Scientist: The surface in question is a stretch of helices and an adjoining loop on a DUF6884 domain-containing protein from Thermoactinomyces, and the binder covering it is a nanobody.

The target is MKIAFVSCSKMKREIRCPACEMFTSALFRKAFSYCKDHYDQVYILSAHYGLLHEKQMIAPFDRAMRQLSASQRRDWAVRVHIQLLDQLRKQSIAWEEIELVAFYAGEDYRTFLIELFPETIPVVVPLAGLPIGKQLRFFKEQGY

The starting nanobody, numbered sequentially along its chain, is EVQLVESGGGLVQAGGSLRLSCVASGITISKRLLAWYRQPPGNERDWVATIYFDAIYYADSVKGRFTVSRDNAKNTLYLQMNSLEPEDTATYYCWDFKKEIWGQGTLVTVSS

In silico complex, binder last:
Amino acid sequence: MKIAFVSCSKMKREIRCPACEMFTSALFRKAFSYCKDHYDQVYILSAHYGLLHEKQMIAPFDRAMRQLSASQRRDWAVRVHIQLLDQLRKQSIAWEEIELVAFYAGEDYRTFLIELFPETIPVVVPLAGLPIGKQLRFFKEQGY
Amino acid sequence: EVQLVESGGGLVQAGGSLRLSCVASGITISKRLLAWYRQPPGNERDWVATIYFDAIYYADSVKGRFTVSRDNAKNTLYLQMNSLEPEDTATYYCWDFKKEIWGQGTLVTVSS
Repeated sequence: MKIAFVSCSKMKREIRCPACEMFTSALFRKAFSYCKDHYDQVYILSAHYGLLHEKQMIAPFDRAMRQLSASQRRDWAVRVHIQLLDQLRKQSIAWEEIELVAFYAGEDYRTFLIELFPETIPVVVPLAGLPIGKQLRFFKEQGY
Repeated sequence: EVQLVESGGGLVQAGGSLRLSCVASGITISKRLLAWYRQPPGNERDWVATIYFDAIYYADSVKGRFTVSRDNAKNTLYLQMNSLEPEDTATYYCWDFKKEIWGQGTLVTVSS
């Protein structure tokens, strides 16, 4: 099974809604839609909520990962890791069934979280090093 | 080679306390994502607590009763268990997420 992580955006709705509908930037929308078609599970990364399932009802928030210290980012990454293990347990998915994890998320979100995966699970950052414009081009060329 | 060796288990009366130790070799415990798990008789392993640097998280069932700590000089992870109940009876394991290594386990039996 393949899992994708997509970071949230600053641009968001002003009302409580499902997590996948909360974030309105073009980059988020394209990345989320792309990952829904290419991965078995897709999660949203939020500085405030940690790990979000796409249908989870959330209120808007104004916290950003850039506001967190290194210690706070490590704590956040452990929170996300525990939330992921809980999600897999609830679905009766064994940790050994994970073939790949992919990050469509900035360094602020992924740096410490990547460290928490076992060596046996490949971790990829498909759009690493690309500026936003080139990331948007990638998705557009894939039909998104 | 990574090895984890648990100790400190035994028989204790309900309401009592125990401290478990997990001595690590082949890793530096202060920089590692480690966890305590437990396996009640006839059941699957349950998560107890996770530690990574200063971040420590506990399962709801043990919050306020169990405390994780480290001694970096001894490369040892601890689980202080207070207010023990019969439901805490299990074999306790430490776990290294990165290498996917379990210790051999230490049995804790809490009697009524």

Colleague: The structures and outcomes here are all model predictions, with no experiment behind them. Each mutant builds on the running best and is compared with it.

Scientist: What do T50V and Y52R do in the nanobody's CDR2?

Colleague: Together they are predicted to be strongly deleterious. T50 only grazes target V78 and I82, while Y52 lies against R74, V78 and L116 and hydrogen-bonds to E115. The mutant has no reliable pose, so I can only infer that arginine sits poorly beside target R74.

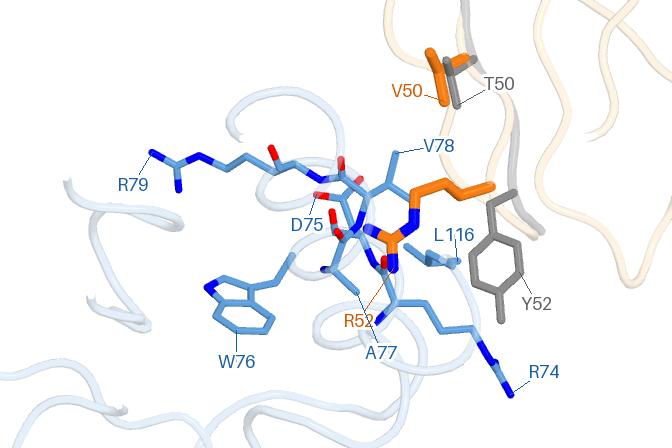
Y52R and T50V are overlaid on the earlier pose near target R74, V78 and L116, with old side chains gray, new ones orange and target residues blue. Throughout, dashed lines are the polar contacts of just the one model drawn; the text follows the consensus of the predictions, so the two can differ.

Scientist: And Y52K, with K98P in CDR3?

Colleague: The prediction is strongly deleterious, again without a dependable pose. Binder K98 normally hydrogen-bonds to the backbone of target E115, F117 and E119. Proline lacks both the amine and the backbone NH, but losing the ring at 52 could matter too.

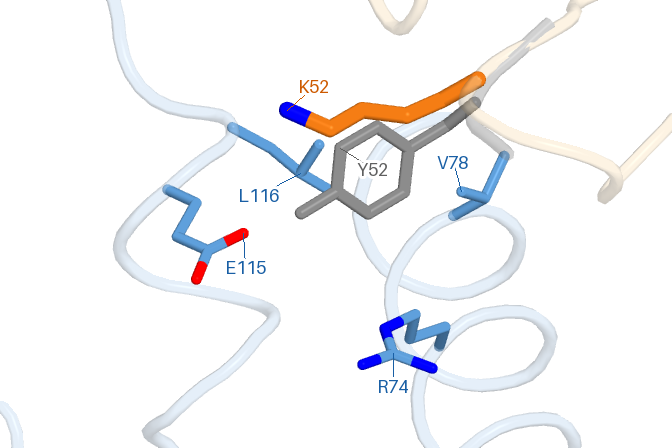
Y52K is shown with target R74, V78, E115 and L116.

Scientist: How about Y57K in CDR2?

Colleague: That is predicted to be beneficial, and it becomes the running best. The tyrosine hydrogen-bonds to target D75. Lysine forms a salt bridge there instead, probably a better match for the acid, while still resting against R79 and I82.

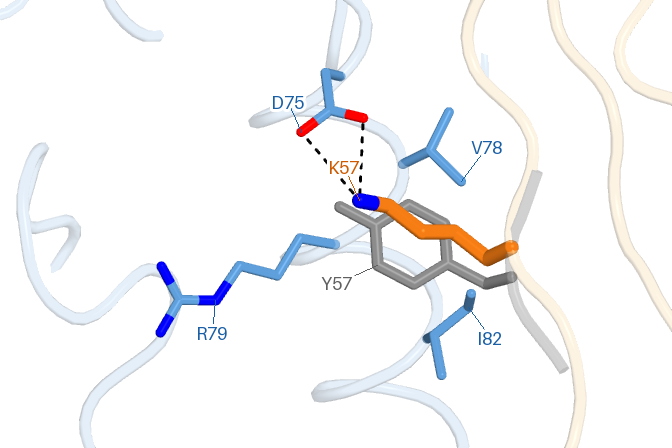
Y57K appears beside target D75, V78, R79 and I82.

Scientist: What happens with D54S and A55Y in the same loop?

Colleague: They are predicted to be highly deleterious. Binder D54 hydrogen-bonds to target S71, and A55 nestles against D75 and V78. Tyrosine may be too bulky there, but with no trustworthy pose and both changed at once, the cause stays open.

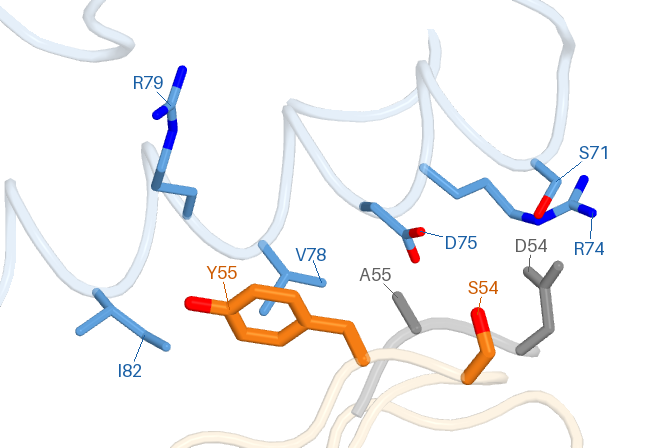
A55Y and D54S are drawn with target S71, R74, D75 and V78.

Scientist: Suppose Y52K is paired with F53M?

Colleague: A strongly deleterious effect is predicted. Both original rings lean on target R74, and the mutant finds no convincing pose. Aromatic faces suit arginine's flat, charged end, which may be what these flexible replacements lack.

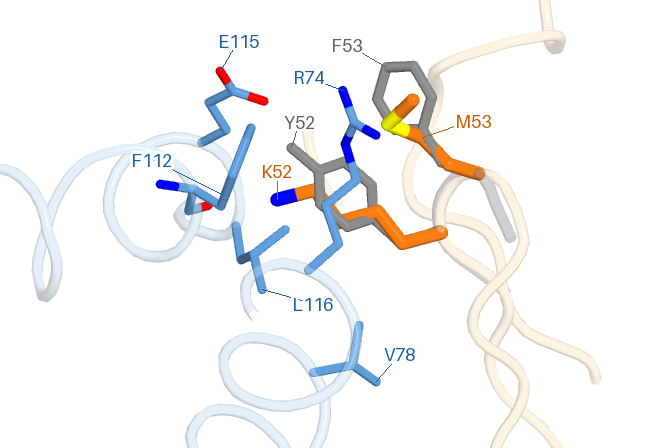
Y52K and F53M are overlaid on the earlier pose near target R74, V78 and E115.

Scientist: What about F53W alone?

Colleague: It is predicted to be beneficial and joins K57 in the running best. Tryptophan keeps the contact with target R74, plausibly over a broader face. Nearby, binder D54 gains a salt bridge to R74, and Y52 reaches target F112.

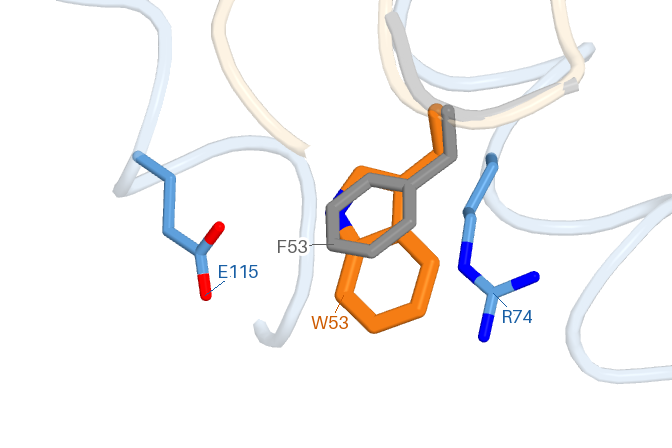
F53W is shown with target R74 and E115.

Scientist: How does L33M in CDR1 fare alongside K98R?

Colleague: This mutant is predicted to be deleterious. Methionine keeps the leucine's contacts with target H81 and L116 and adds V78. Arginine holds the backbone of F117 and E119 but loses the bond to E115. Those contacts don't settle which substitution is responsible.

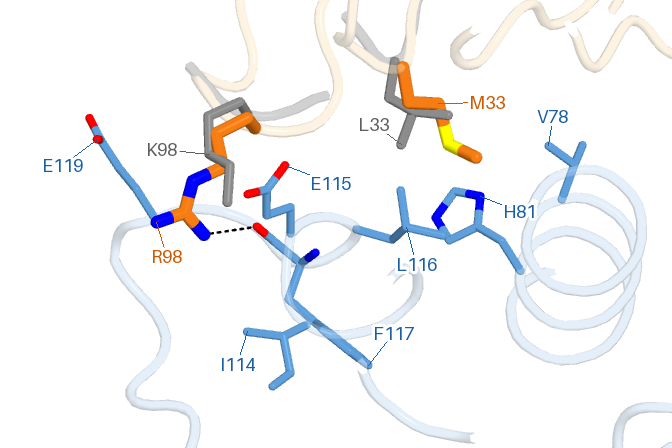
K98R and L33M appear among target V78, H81, E115, L116, F117 and E119.

Scientist: And W53T?

Colleague: The substitution is predicted to be severely deleterious. Threonine still touches target R74 and even hydrogen-bonds to it. I infer that a small polar group cannot make up for a broad ring.

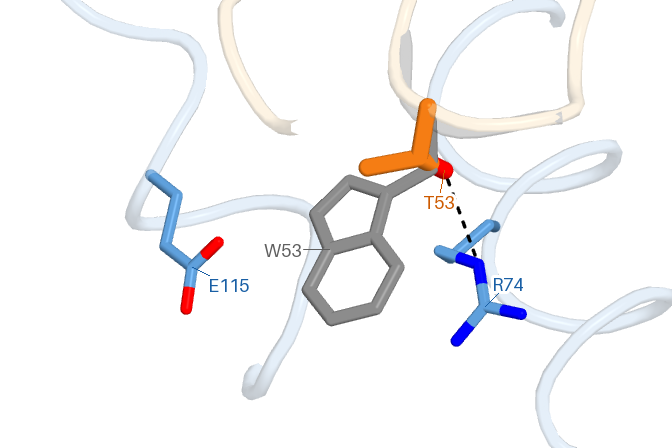
W53T is drawn beside target R74 and E115.

Scientist: What does K98R do by itself?

Colleague: It is predicted to be neutral, so the running best keeps lysine. Arginine again gives up the bond to target E115 while holding F117 and E119, and binder F97 gains contacts with target W95, L116 and F117. That points to L33M as the likely liability in the earlier pair.

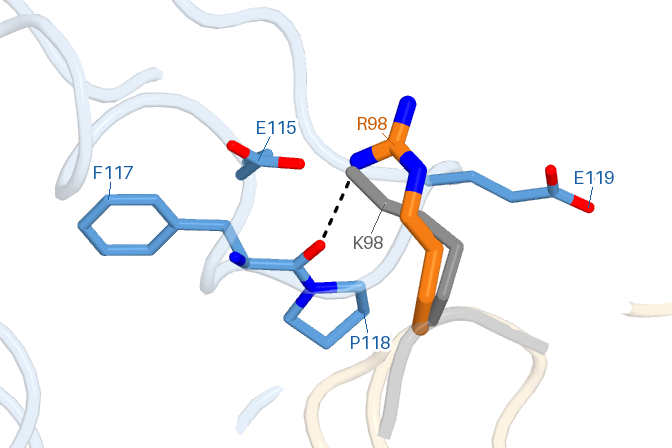
K98R is shown with target E115, F117, P118 and E119.

Scientist: Then what about K98Y?

Colleague: Tyrosine there is predicted to be strongly deleterious. It touches target P118 and keeps the main-chain bond with E119, but the bonds to the E115 and F117 backbone disappear. Those carbonyls probably prefer a positively charged donor.

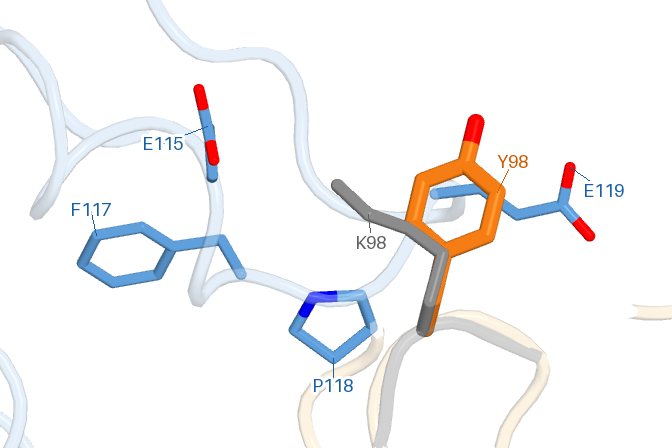
K98Y appears next to target E115, F117, P118 and E119.

Scientist: How do Y52F and F97H, in CDR2 and CDR3, come out?

Colleague: The pair is predicted to be deleterious. Phenylalanine preserves the packing at 52 but cannot hydrogen-bond to target E115. Histidine stays on H81, leaves L85 for target W95, F117 and P118, and bonds to the L116 backbone. A polar ring may suit that greasy patch poorly, though neither substitution is isolated.

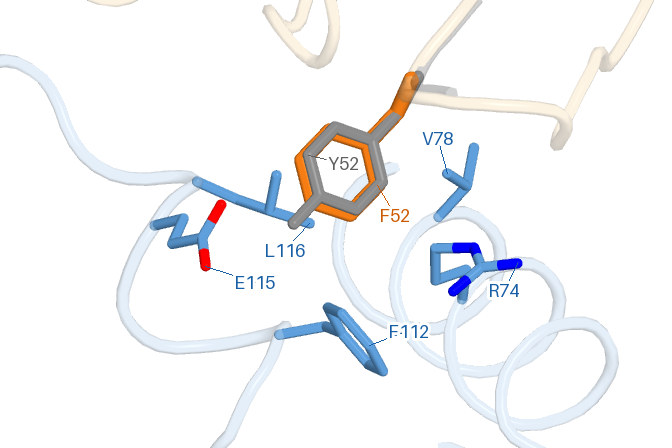
Y52F is drawn with target R74, V78, F112, E115 and L116.

Scientist: And F97I with E100N, both in CDR3?

Colleague: They are predicted to be beneficial, and the running best takes both. Isoleucine keeps target H81 but releases L85, while binder W95 comes to rest on L85 and the target's own W95. Binder E100 sits close to the like-charged target E96. Asparagine hydrogen-bonds to E96 instead, giving up P118 and T120. Better packing or less repulsion could each explain the gain.

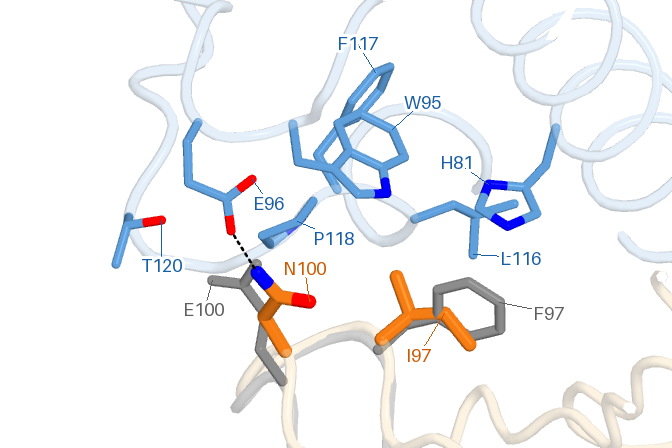
F97I and E100N are shown among target H81, W95, E96, P118 and T120.

Scientist: What is the effect of K98M?

Colleague: It is predicted to be highly deleterious. Methionine retains the contacts with target E119 but loses the bond to the F117 backbone, and the binder and target W95 rings part. Since it resembles lysine without the amine, the charged tip looks important.

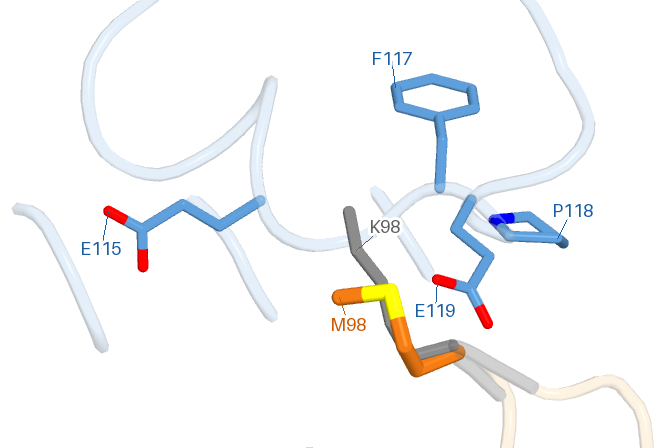
K98M appears with target E115, F117, P118 and E119.

Scientist: How about Y52W?

Colleague: The predicted effect is neutral, and tyrosine stays. Tryptophan covers the same target R74, V78, F112 and L116, and lies against E115 without the hydrogen bond. That suggests a large ring can do without this bond.

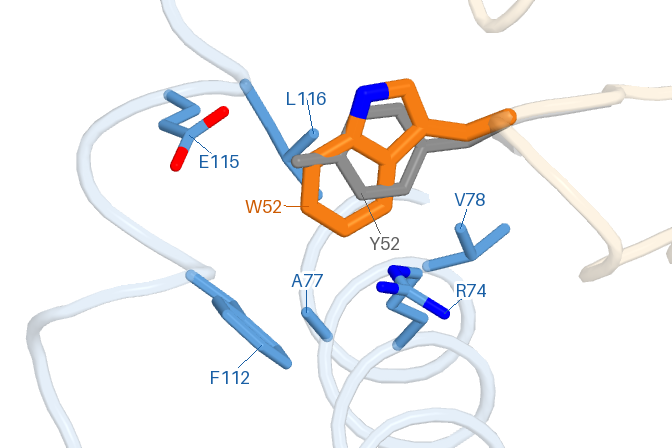
Y52W is drawn among target R74, V78, F112, E115 and L116.

Scientist: What follows from L33I with W95S in CDR3?

Colleague: This combination is predicted to be strongly deleterious. Isoleucine touches target L116 as leucine does, but serine makes no lasting contact where the tryptophan covers L85 and target W95. Binder Y52 also slips off R74 and F112. The missing ring is the likelier cause, though it isn't removed alone.

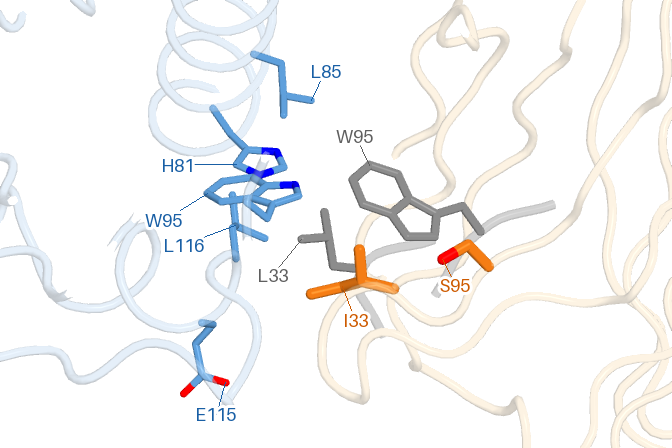
L33I and W95S are shown with target H81, L85, W95 and L116.

Scientist: And L33G with K98R?

Colleague: That mutant is predicted to be beneficial and becomes the running best. Glycine hardly reaches target L116, but binder I97 now packs there and binder W95 meets H81. Arginine keeps the backbone bonds to F117 and E119 and adds packing on E115. K98R alone is neutral in an earlier background, so glycine may be making room for CDR3, but the credit is uncertain.

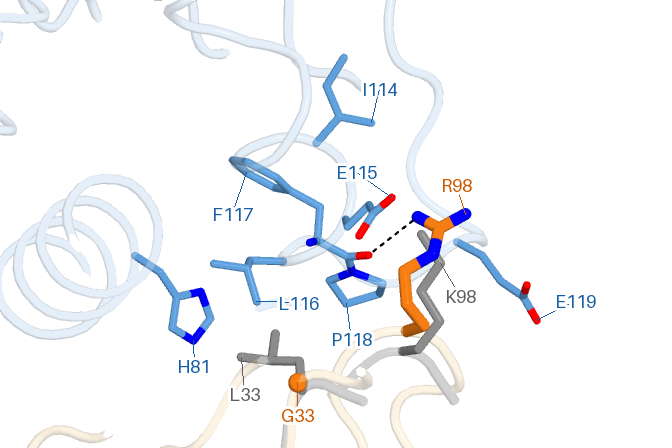
K98R and L33G appear beside target H81, E115, L116, F117 and E119.

Scientist: Which design comes out best overall?

Colleague: The one carrying L33G, F53W, Y57K, F97I, K98R and E100N. It is predicted to be far better than the start, with a confidently modelled interface.

Its sequence is EVQLVESGGGLVQAGGSLRLSCVASGITISKRGLAWYRQPPGNERDWVATIYWDAIKYADSVKGRFTVSRDNAKNTLYLQMNSLEPEDTATYYCWDIRKNIWGQGTLVTVSS

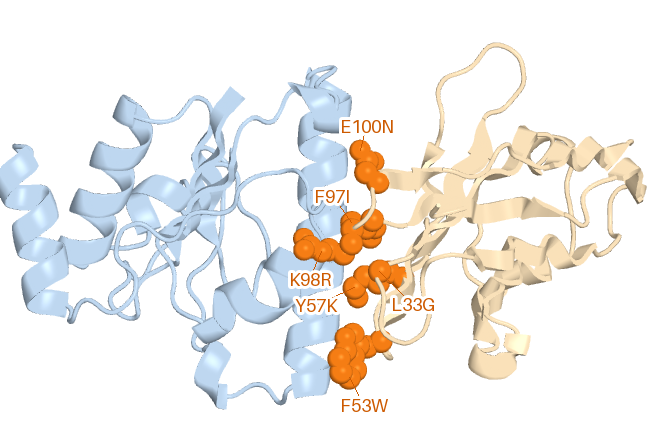
The whole final complex shows the target in pale blue, the binder in pale orange and side chains that differ from the start as orange spheres.

Scientist: So what does this target want from a binder?

Colleague: Around target R74, the predictions favor large aromatic rings: tyrosine or tryptophan at binder 52, and tryptophan at 53. They favor lysine at 57, opposite target D75, and keeping D54 and the small A55 nearby.

In CDR3, they favor tryptophan at 95 and isoleucine at 97 over the patch formed by target H81, L85 and L116. Position 98 needs lysine or arginine for the target backbone at F117, and binder K99 pairs with E119. Asparagine at 100 and glycine at 33 also feature, though each arrives with another substitution.

The predictions argue against an uncharged residue at 98 or threonine at 53. Less certainly, they disfavor a positive charge at 52, bulk at 55, methionine at 33, a small residue at 95 and an acid facing target E96.